# Shaping an antibody against a bacterial DUF503 protein

The target is a bacterial protein containing a DUF503 domain.

Target sequence: MASTVAVGVARVVLHLPESGSLKSKRQVISGLLRRVRAEFQVAAAEVGERDRWQLAELAIACVSADGRHADEVLAAALAYIETHSAGARITDVSTELVRL

Starting antibody Fv: VH: QVQLQESGPGLVKPSETLSLTCTVSGFSISGSFWHWVRQAPGKGLEWLGVIDFFGKTQYNTPFTSRLTISVDTSKNQFSLKLSSVTAADTAVYYCARIAVKSGSHWGQGTLVTVSS VL: EIVLTQSPDFQSVTPKEKVTITCRASQSVSEFLHWYQQKPDQSPKLLIKHADTLVSGIPSRFSGSGSGTDFTLTINSLEAEDAATYYCQQDASYPYTFGQGTKLEIK

In silico complex, binder last:
């Protein structure tokens, strides 16, 4: 039973211990989201905790004809975030795969 | 809804290995961070460790030489093994998904007694 | 390791009164401090996440405040069902730690 459309979604909570202002957080998050979108061809946005200096919630979505491929893309994007976020740490992840 | 359930022997002999499994339903095991927490009778909560989204583990300092947390994705389960147990390891053991957007998800807890 | 110290360890309280529980961290945890309620023979239940955010389904009489090292859980009008042990917990850094707990009883 092959699905012809799968959507992978991840919600990610980041701790940015070196951020000392909303401005510095926005710079880090904005740059990170831009690179994630470009590198992995995914939708990505900040979806929560916008008023916190050291806490951010991001969402990433990947559309594919293959659910396994969508999961692989999400995992790669999350690994990228873990290593390219200026000292931030992922403290929580929730992923879901939706087949249409 | 996400549900977690601990299973395993309730009695373990000193010096042996305590082995527990947490079965997760309503959510893929591959999609989150999974924790073990314990509570000795009449005492507070003690965090034991976690296996993260990437399969990497972190253990509380006293347990680094005795604790193993692992995942079986085919069964949607994660497990705890604690070697060389003593009476001090007698506790209720909880598996948990901690502090997520919708709150937290904990198993009901299982008492493990270490006794001769 | 970040030590969380709660105060008081125990409090006997009359219904309808305001209750305040404090949690002090040995070093800054910024906003990564959470509050749990545990009733006898039950699993912990998250009340407040990230210092001050009330979890969906938790009564509005519960509130949290603080940042850095000093945190407070407040119950504005205690109900009989609030008799429980309360724990603070940090996930700012590994290892994650809990406070020692505060037991509330009803007079």
């Amino acid at each position: 039973m092959a699905s012809t459309v799968a959507v992978g979604v991840a919600r990610v909570v980041l701790h940015l211990p070196e951020s000392g202002s909303l401005k510095s957080k926005r710079q880090v998050i904005s740059g990170l989201l831009r690179r994630v979108r470009a590198e992995f061809q995914v939708a990505a946005a900040e979806v929560g905790e916008r008023d916190r200096w050291q806490l951010a919630e991001l969402a990433i979505a990947c559309v594919s004809a293959d659910g396994r491929h969508a999961d692989e893309v999400l995992a790669a994007a999350l690994a990228y975030i873990e290593t390219h976020s200026a000292g931030a740490r992922i403290t929580d992840v929730s992923t879901e795969l939706v087949r249409l | 809804q996400v549900q977690l359930q601990e299973s395993g022997p309730g009695l373990v002999k000193p010096s042996e290995t305590l082995s527990l499994t947490c079965t997760v339903s309503g959510f893929s095991i591959s999609g989150s961070f999974w924790h073990w927490v314990r509570q000795a009778p009449g005492k507070g909560l003690e965090w034991l460790g976690v296996i993260d989204f990437f399969g990497k583990t972190q253990y509380n300092t006293p347990f680094t030489s005795r604790l193993t947390i692992s995942v079986d994705t085919s069964k949607n389960q994660f497990s705890l093994k604690l070697s060389s147990v003593t009476a001090a390891d007698t506790a209720v053991y909880y598996c948990a998904r901690i502090a997520v957007k919708s709150g937290s998800h904990w198993g009901q807890g299982t008492l493990v007694t270490v006794s001769s | 390791e970040i030590v969380l110290t709660q105060s008081p360890d125990f409090q006997s309280v009359t219904p309808k009164e305001k209750v305040t529980i404090t949690c002090r961290a040995s070093q800054s945890v910024s906003e990564f401090l959470h509050w749990y309620q545990q009733k006898p023979d039950q699993s912990p239940k998250l009340l407040i996440k990230h210092a001050d955010t009330l979890v969906s389904g938790i009564p509005s009489r519960f509130s949290g405040s603080g940042s850095g090292t000093d945190f407070t859980l407040t119950i504005n009008s205690l109900e009989a069902e609030d008799a429980a042990t309360y724990y603070c917990q940090q996930d700012a850094s590994y290892p994650y730690t809990f406070g020692q707990g505060t037991k509330l009883e009803i007079k």

Numbering is sequential along each chain. The target site centres on the strand from Arg89 to Thr95, with Arg11 to His15 and Leu55 nearby. Flanking these are a helix bearing Ala75, Leu78, Ala79 and Glu82, and a loop bearing Glu49, Arg52 and Gln54.

All structures and outcomes here are computed predictions, untested by experiment. Each design is built on and compared with the template, the best design so far.

## 1. Heavy-chain Lys101Ile/Ser102Asp, light-chain Ser30Gly/Asp52Asn

In CDR-H3, Lys101 lies against the target's similarly charged Arg11, while Ser102 has no lasting contact. Light-chain Ser30 hydrogen-bonds to target Gln54, and Asp52 forms a salt bridge with target Arg52. The predicted call: better, so this becomes the template.

Ile101 spreads over target residues 11–13 and 92–94, with a backbone hydrogen bond to Asp92, and Asp102 pairs with target Arg11. Gly30 only grazes its partner, while Asn52 retains a hydrogen bond. Replacing repulsion with packing and charge pairing probably helps, although no substitution is tested alone.

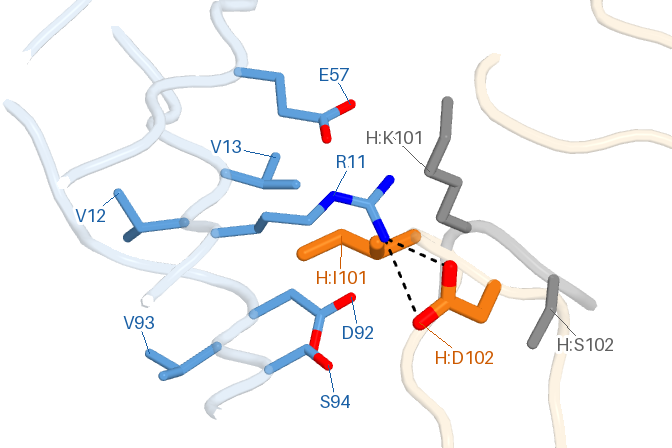
Heavy-chain Lys101Ile/Ser102Asp near target Arg11, Val13 and Asp92, with old side chains gray, new ones orange and target residues blue. In every panel, a dashed line is a polar contact in that particular model; the text goes by what most predictions agree on, which may be fewer bonds.

## 2. Heavy-chain Val100Thr

Val100 in CDR-H3 makes a backbone hydrogen bond to target Asp92. The mutant is expected to bind more avidly than the template and is carried forward.

Thr100 merely brushes Asp92, while light-chain Glu31 regains a salt bridge to target Arg52. A hydroxyl may suit these polar surroundings, but the local contacts do not explain the gain.

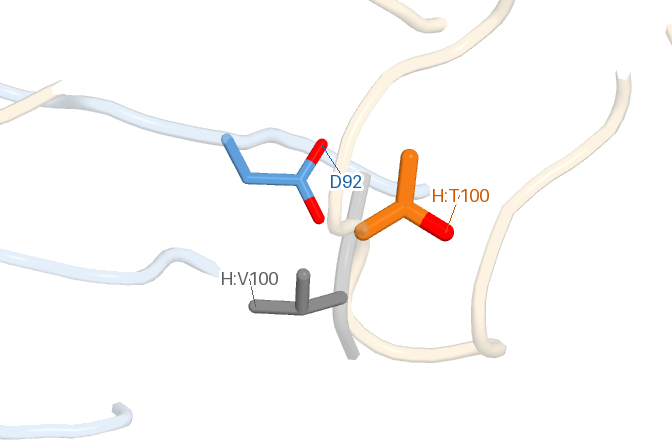
Heavy-chain Val100Thr beside target Asp92.

## 3. Heavy-chain Ile29Val, light-chain Ala92Tyr

Ile29 in CDR-H1 has no persistent target contact; Ala92 in CDR-L3 makes backbone hydrogen bonds to target His15 and Arg89. When the substitutions are modeled, the complex is essentially unaffected, and the template stays.

Val29 remains uninvolved. Tyr92 loses the His15 bond but leans on target Pro17, possibly an even trade.

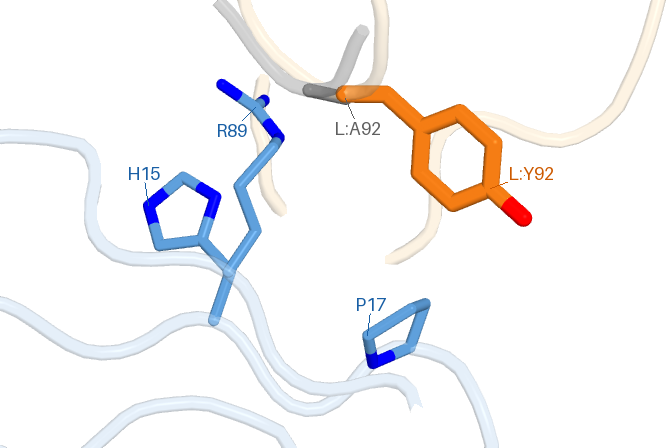
Light-chain Ala92Tyr with target His15, Pro17 and Arg89.

## 4. Heavy-chain Gly31Asp/Ile101Asn/Asp102Gly, light-chain Ala92Lys

Gly31 in CDR-H1 skims target residues 93–95. Ile101 covers the strands, Asp102 bonds to target Arg11 and Ser94, and Ala92 links to target His15 and Arg89. Predicted affinity for the target: greatly worsened.

No reliable binding arrangement emerges. Lost nonpolar packing and charge pairing are plausible causes, as are the added charges.

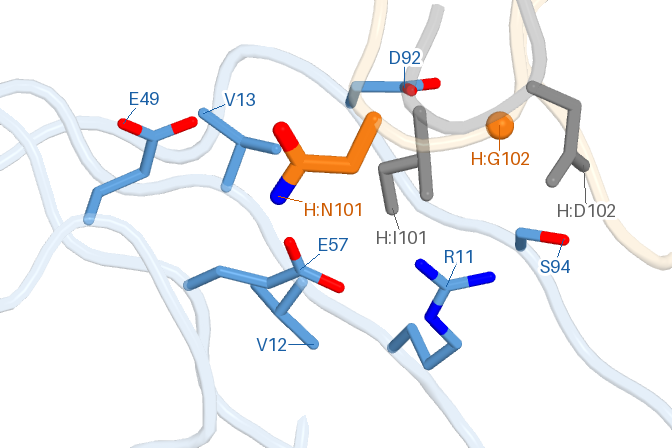
Heavy-chain Ile101Asn/Asp102Gly overlaid on the template's pose, near target Arg11, Val13 and Ser94.

## 5. Light-chain Phe32Ile/Ala92Tyr

Phe32 in CDR-L1 rests against target His15, Leu55 and Thr91, and Ala92 also bonds to that histidine. Of the two, template and variant, the better predicted binder is the template.

Ile32 no longer reaches Thr91, and Tyr92 exchanges the His15 hydrogen bond for packing. Together these changes may loosen the fit around the histidine.

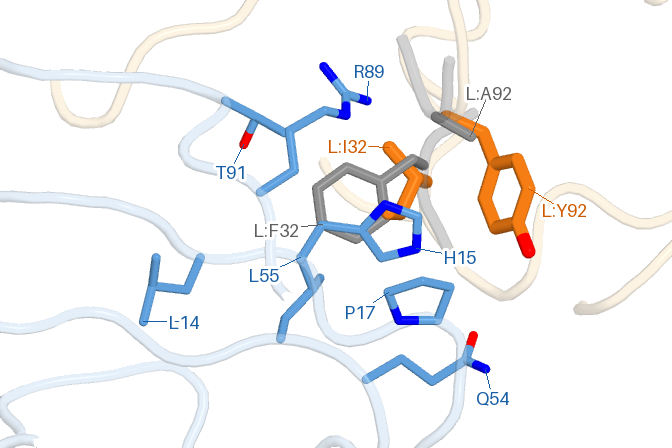
Light-chain Phe32Ile/Ala92Tyr among target His15, Leu55, Arg89 and Thr91.

## 6. Heavy-chain Ser32Leu

Ser32 in CDR-H1 hydrogen-bonds to the backbone of target Val93. The computed call: worse.

Leu32 touches target Ser94 but has no hydroxyl to offer. Nonpolar contact seems a poor replacement for a hydrogen bond to exposed strand backbone.

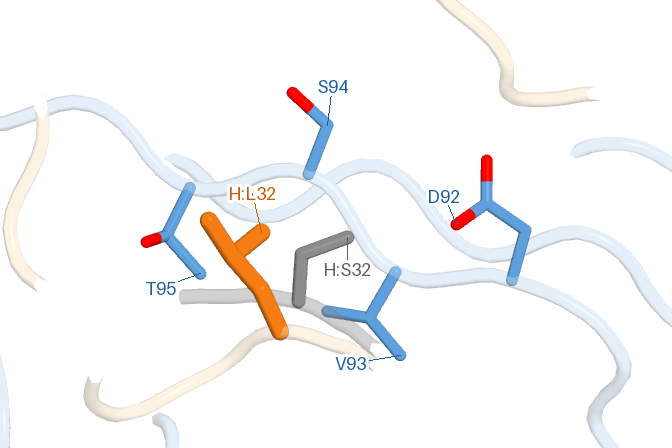
Heavy-chain Ser32Leu beside target Val93 and Ser94.

## 7. Heavy-chain Phe54Leu/Ile101Pro, light-chain Ala92Tyr/Tyr94Glu

Phe54 in CDR-H2 lies on the target helix at Leu78, Ala79 and Glu82. Ile101 covers the strands, and Ala92 and Tyr94 both contact target Arg89. This mutant is predicted to bind far less avidly than the template.

Its placement is too uncertain to read contacts. Proline lacks a backbone NH and may disrupt the bond to target Asp92, though the other substitutions could contribute.

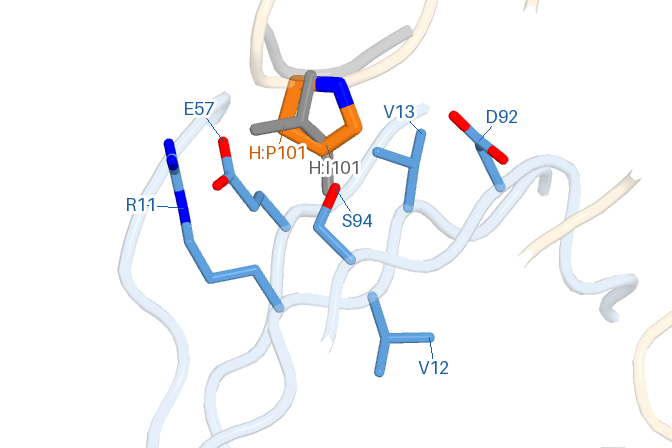
Heavy-chain Ile101Pro near target Arg11, Val13 and Asp92.

## 8. Heavy-chain Asp52Phe/Ile101Lys

Asp52 in CDR-H2 has no consistent target partner, whereas Ile101 contacts Arg11, Val12, Val13, Asp92 and Ser94 of the target. When this pair is modeled, the complex is strongly destabilized.

Phe52 scarcely reaches target Glu82. Lys101 gains a salt bridge to target Glu57 but abandons the valines and brings positive charge beside Arg11, which loses its bridge to heavy-chain Asp102. A new ion pair apparently cannot offset the disruption, although Phe52 may share the blame.

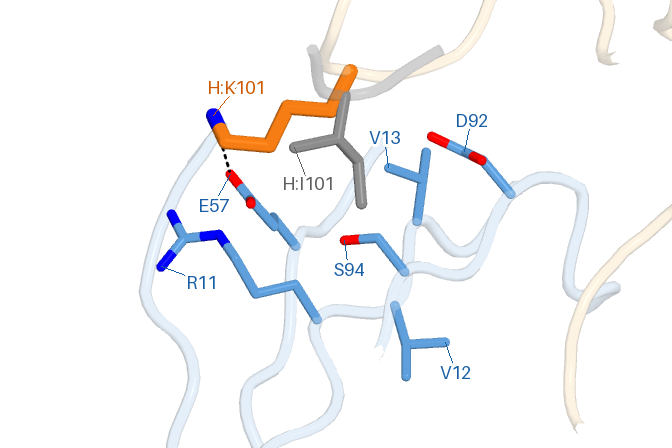
Heavy-chain Ile101Lys with target Arg11, Glu57 and Asp92.

## 9. Heavy-chain Ser32Trp/Ile101Trp

Ser32 bonds to the backbone of target Val93, and Ile101 fits against the strands nearby. Computed affinity for the target: sharply reduced.

The prediction yields no dependable complex. Bulky indole rings may keep these loops from approaching the strands closely.

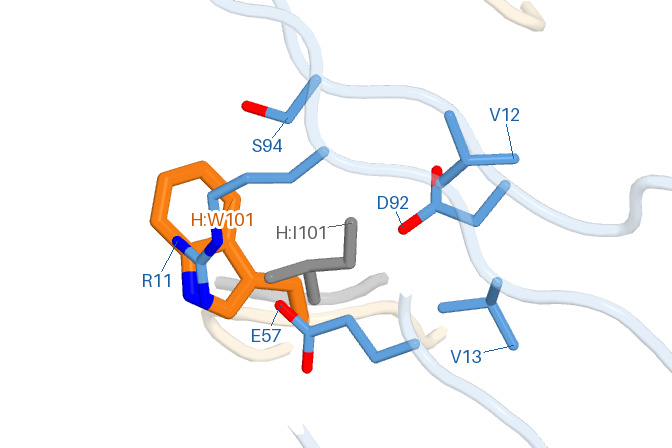
Heavy-chain Ile101Trp overlaid on the template's pose, near target Arg11, Val13 and Asp92.

## 10. Heavy-chain Phe54Lys/Ile101Leu, light-chain Phe32Ile/Ser93Glu

Phe54 contacts the helix and Ile101 the strands. Light-chain Phe32 meets target His15, Leu55 and Thr91, while Ser93 grazes target Arg89. Between template and variant, the better predicted binder is the template, by a wide margin.

New contacts cannot be assigned with confidence. A charged lysine against target Leu78 is one suspect, but its effect is not isolated.

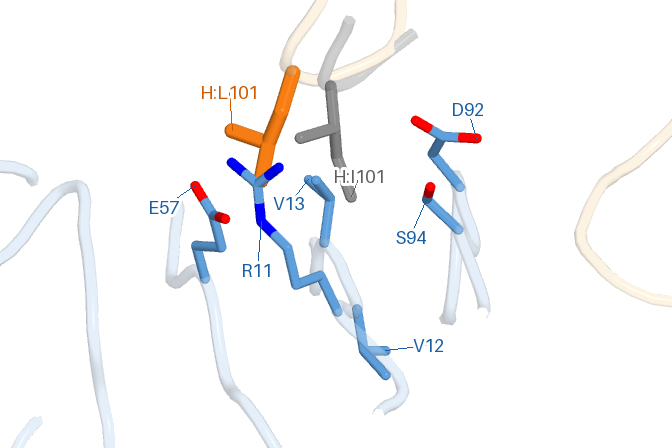
Heavy-chain Ile101Leu superimposed on the template's pose, with target Arg11, Val13 and Ser94.

## 11. Light-chain Phe32Trp/Tyr96Trp

Phe32 sits on target His15, Leu55 and Thr91; Tyr96 in CDR-L3 hydrogen-bonds to target Arg89. The predicted call: worse.

Trp32 hydrogen-bonds to His15 and extends to target Leu16, Pro17 and Gln54, while Trp96 only skims Thr91. Backbone bonds disappear between light-chain Asp91 and target Arg89, and between light-chain Ala92 and target His15. The larger rings may gain contact at the cost of displacing CDR-L3.

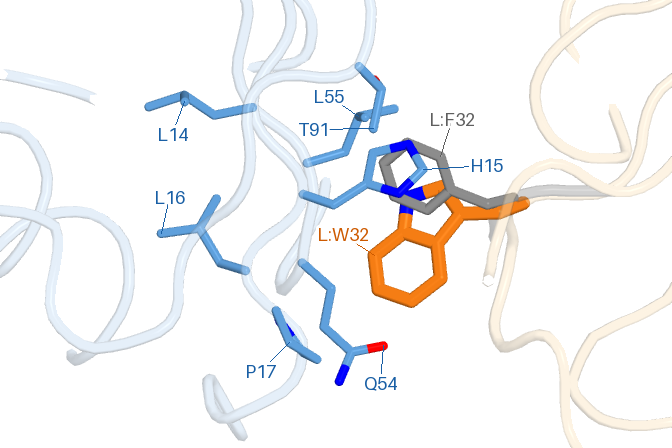
Light-chain Phe32Trp among target His15, Pro17, Gln54 and Leu55.

## 12. Heavy-chain Phe53Gln

Phe53 in CDR-H2 nestles against target Ala75, Leu78 and Thr95. The mutant is expected to bind less avidly than the template.

Gln53 contacts target Val93 instead, leaving the helix. That nonpolar patch probably prefers an aromatic ring to a polar amide.

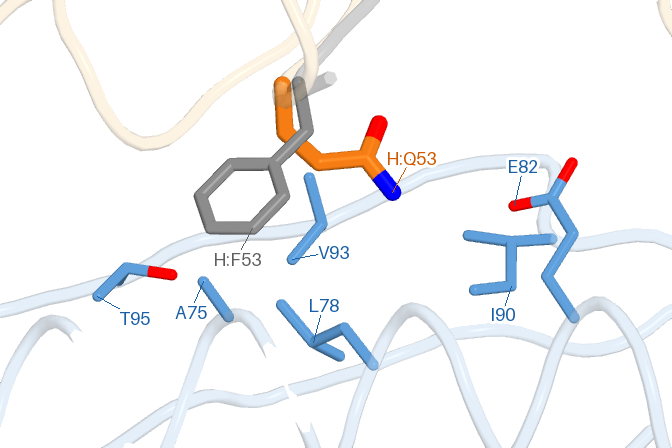
Heavy-chain Phe53Gln near target Ala75, Leu78, Val93 and Thr95.

## 13. Light-chain Ala92Asp

Ala92 holds target His15 and Arg89 through backbone hydrogen bonds. When aspartate is modeled here, the complex is severely destabilized.

With no trustworthy structure, the cause is uncertain. A carboxylate might seem a natural partner for Arg89, but stripping water from a poorly oriented charge may cost more than the attraction repays.

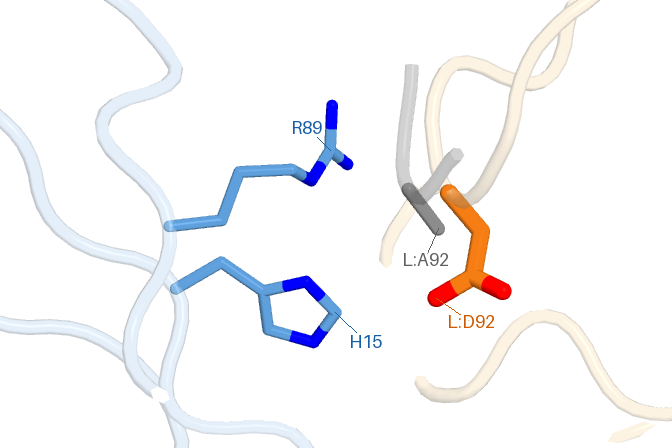
Light-chain Ala92Asp with target His15 and Arg89.

## 14. Light-chain Phe32Ile

Phe32, which touches target His15, Leu55 and Thr91, now changes alone. Predicted affinity for the target: roughly maintained, and the template is kept.

Ile32 retains His15 and Leu55, and light-chain His50 gains a hydrogen bond to target Glu49. The ring thus seems dispensable. Since Ala92Tyr is tolerated in design 3, the loss in design 5 probably reflects the combination.

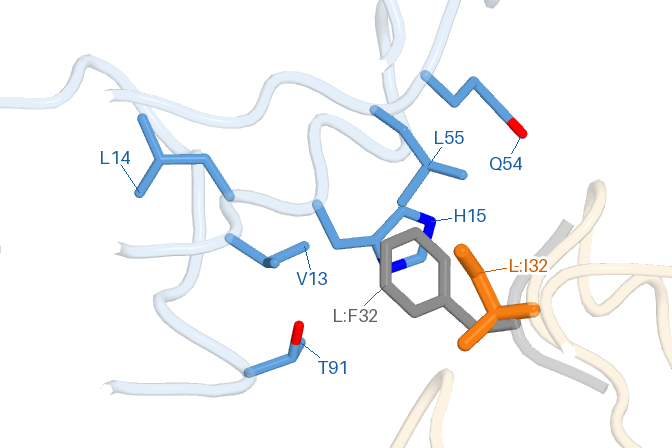
Light-chain Phe32Ile beside target His15, Leu55 and Thr91.

## 15. Heavy-chain Gly31Asp, light-chain Thr53Asn

Gly31 lightly touches target residues 93–95, and Thr53 in CDR-L2 hydrogen-bonds to target Arg52. Of the two designs, the template is by far the better predicted binder.

The variant finds no convincing position on the target. Gly31Asp also appears in design 4, suggesting little room for a charged side chain beside the strand, but neither design isolates it.

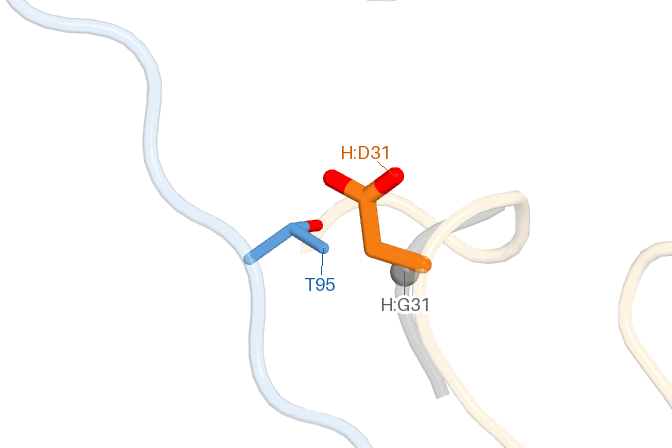
Heavy-chain Gly31Asp overlaid on the template's pose, beside target Thr95.

## 16. Heavy-chain Phe33Met, light-chain Tyr96Ala

Phe33 in CDR-H1 lies along target residues 90–93, and Tyr96 hydrogen-bonds to target Arg89. The computed call: better, and both substitutions are kept.

Met33 contacts only target Asp92, and Ala96 has no stable target partner. However, heavy-chain Thr100 now hydrogen-bonds to Asp92, and light-chain Phe32 reaches target Val13. Trimming large side chains may let neighbouring loops settle, though neither substitution can be credited separately.

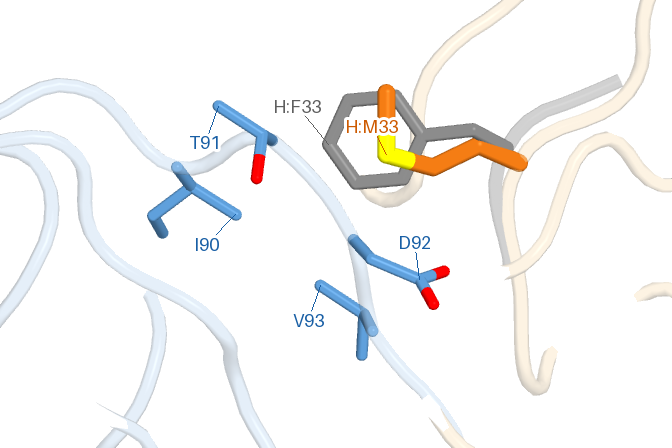
Heavy-chain Phe33Met along target Ile90 to Val93.

## What the target asks of a binder

Design 16 is the best overall, predicted to bind far better than the start, with a confidently modeled interface. It carries heavy-chain Phe33Met/Val100Thr/Lys101Ile/Ser102Asp and light-chain Ser30Gly/Asp52Asn/Tyr96Ala.

Final sequence: VH: QVQLQESGPGLVKPSETLSLTCTVSGFSISGSMWHWVRQAPGKGLEWLGVIDFFGKTQYNTPFTSRLTISVDTSKNQFSLKLSSVTAADTAVYYCARIATIDGSHWGQGTLVTVSS VL: EIVLTQSPDFQSVTPKEKVTITCRASQSVGEFLHWYQQKPDQSPKLLIKHANTLVSGIPSRFSGSGSGTDFTLTINSLEAEDAATYYCQQDASYPATFGQGTKLEIK

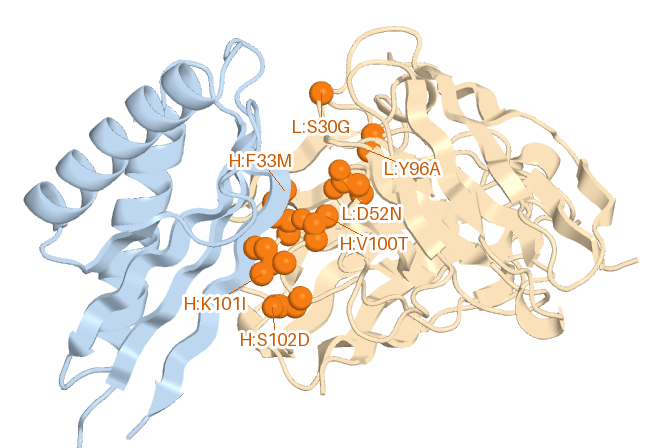
The final complex, with the target pale blue, the binder pale orange and side chains that differ from the start as orange spheres.

In the heavy chain, the predictions favor nonpolar isoleucine at 101 across the target strands, an acid at 102 facing target Arg11, and small hydroxyl-bearing residues at 32 and 100 for target Val93 and Asp92. The favored design also keeps glycine at 31 and aromatic rings at 53 and 54 against the helix.

In the light chain, they favor a moderately sized hydrophobic residue at 32, alanine at 92 with its backbone bonds intact, and polar residues at 52 and 53 toward target Arg52. Smaller side chains at heavy-chain 33 and light-chain 96 are favored as a pair.

The predictions argue most directly against heavy-chain Leu32 or Gln53 and light-chain Asp92. Combined substitutions also caution against positive charge beside target Arg11, aspartate at heavy-chain 31, and tryptophans that could crowd the backbone hydrogen bonds.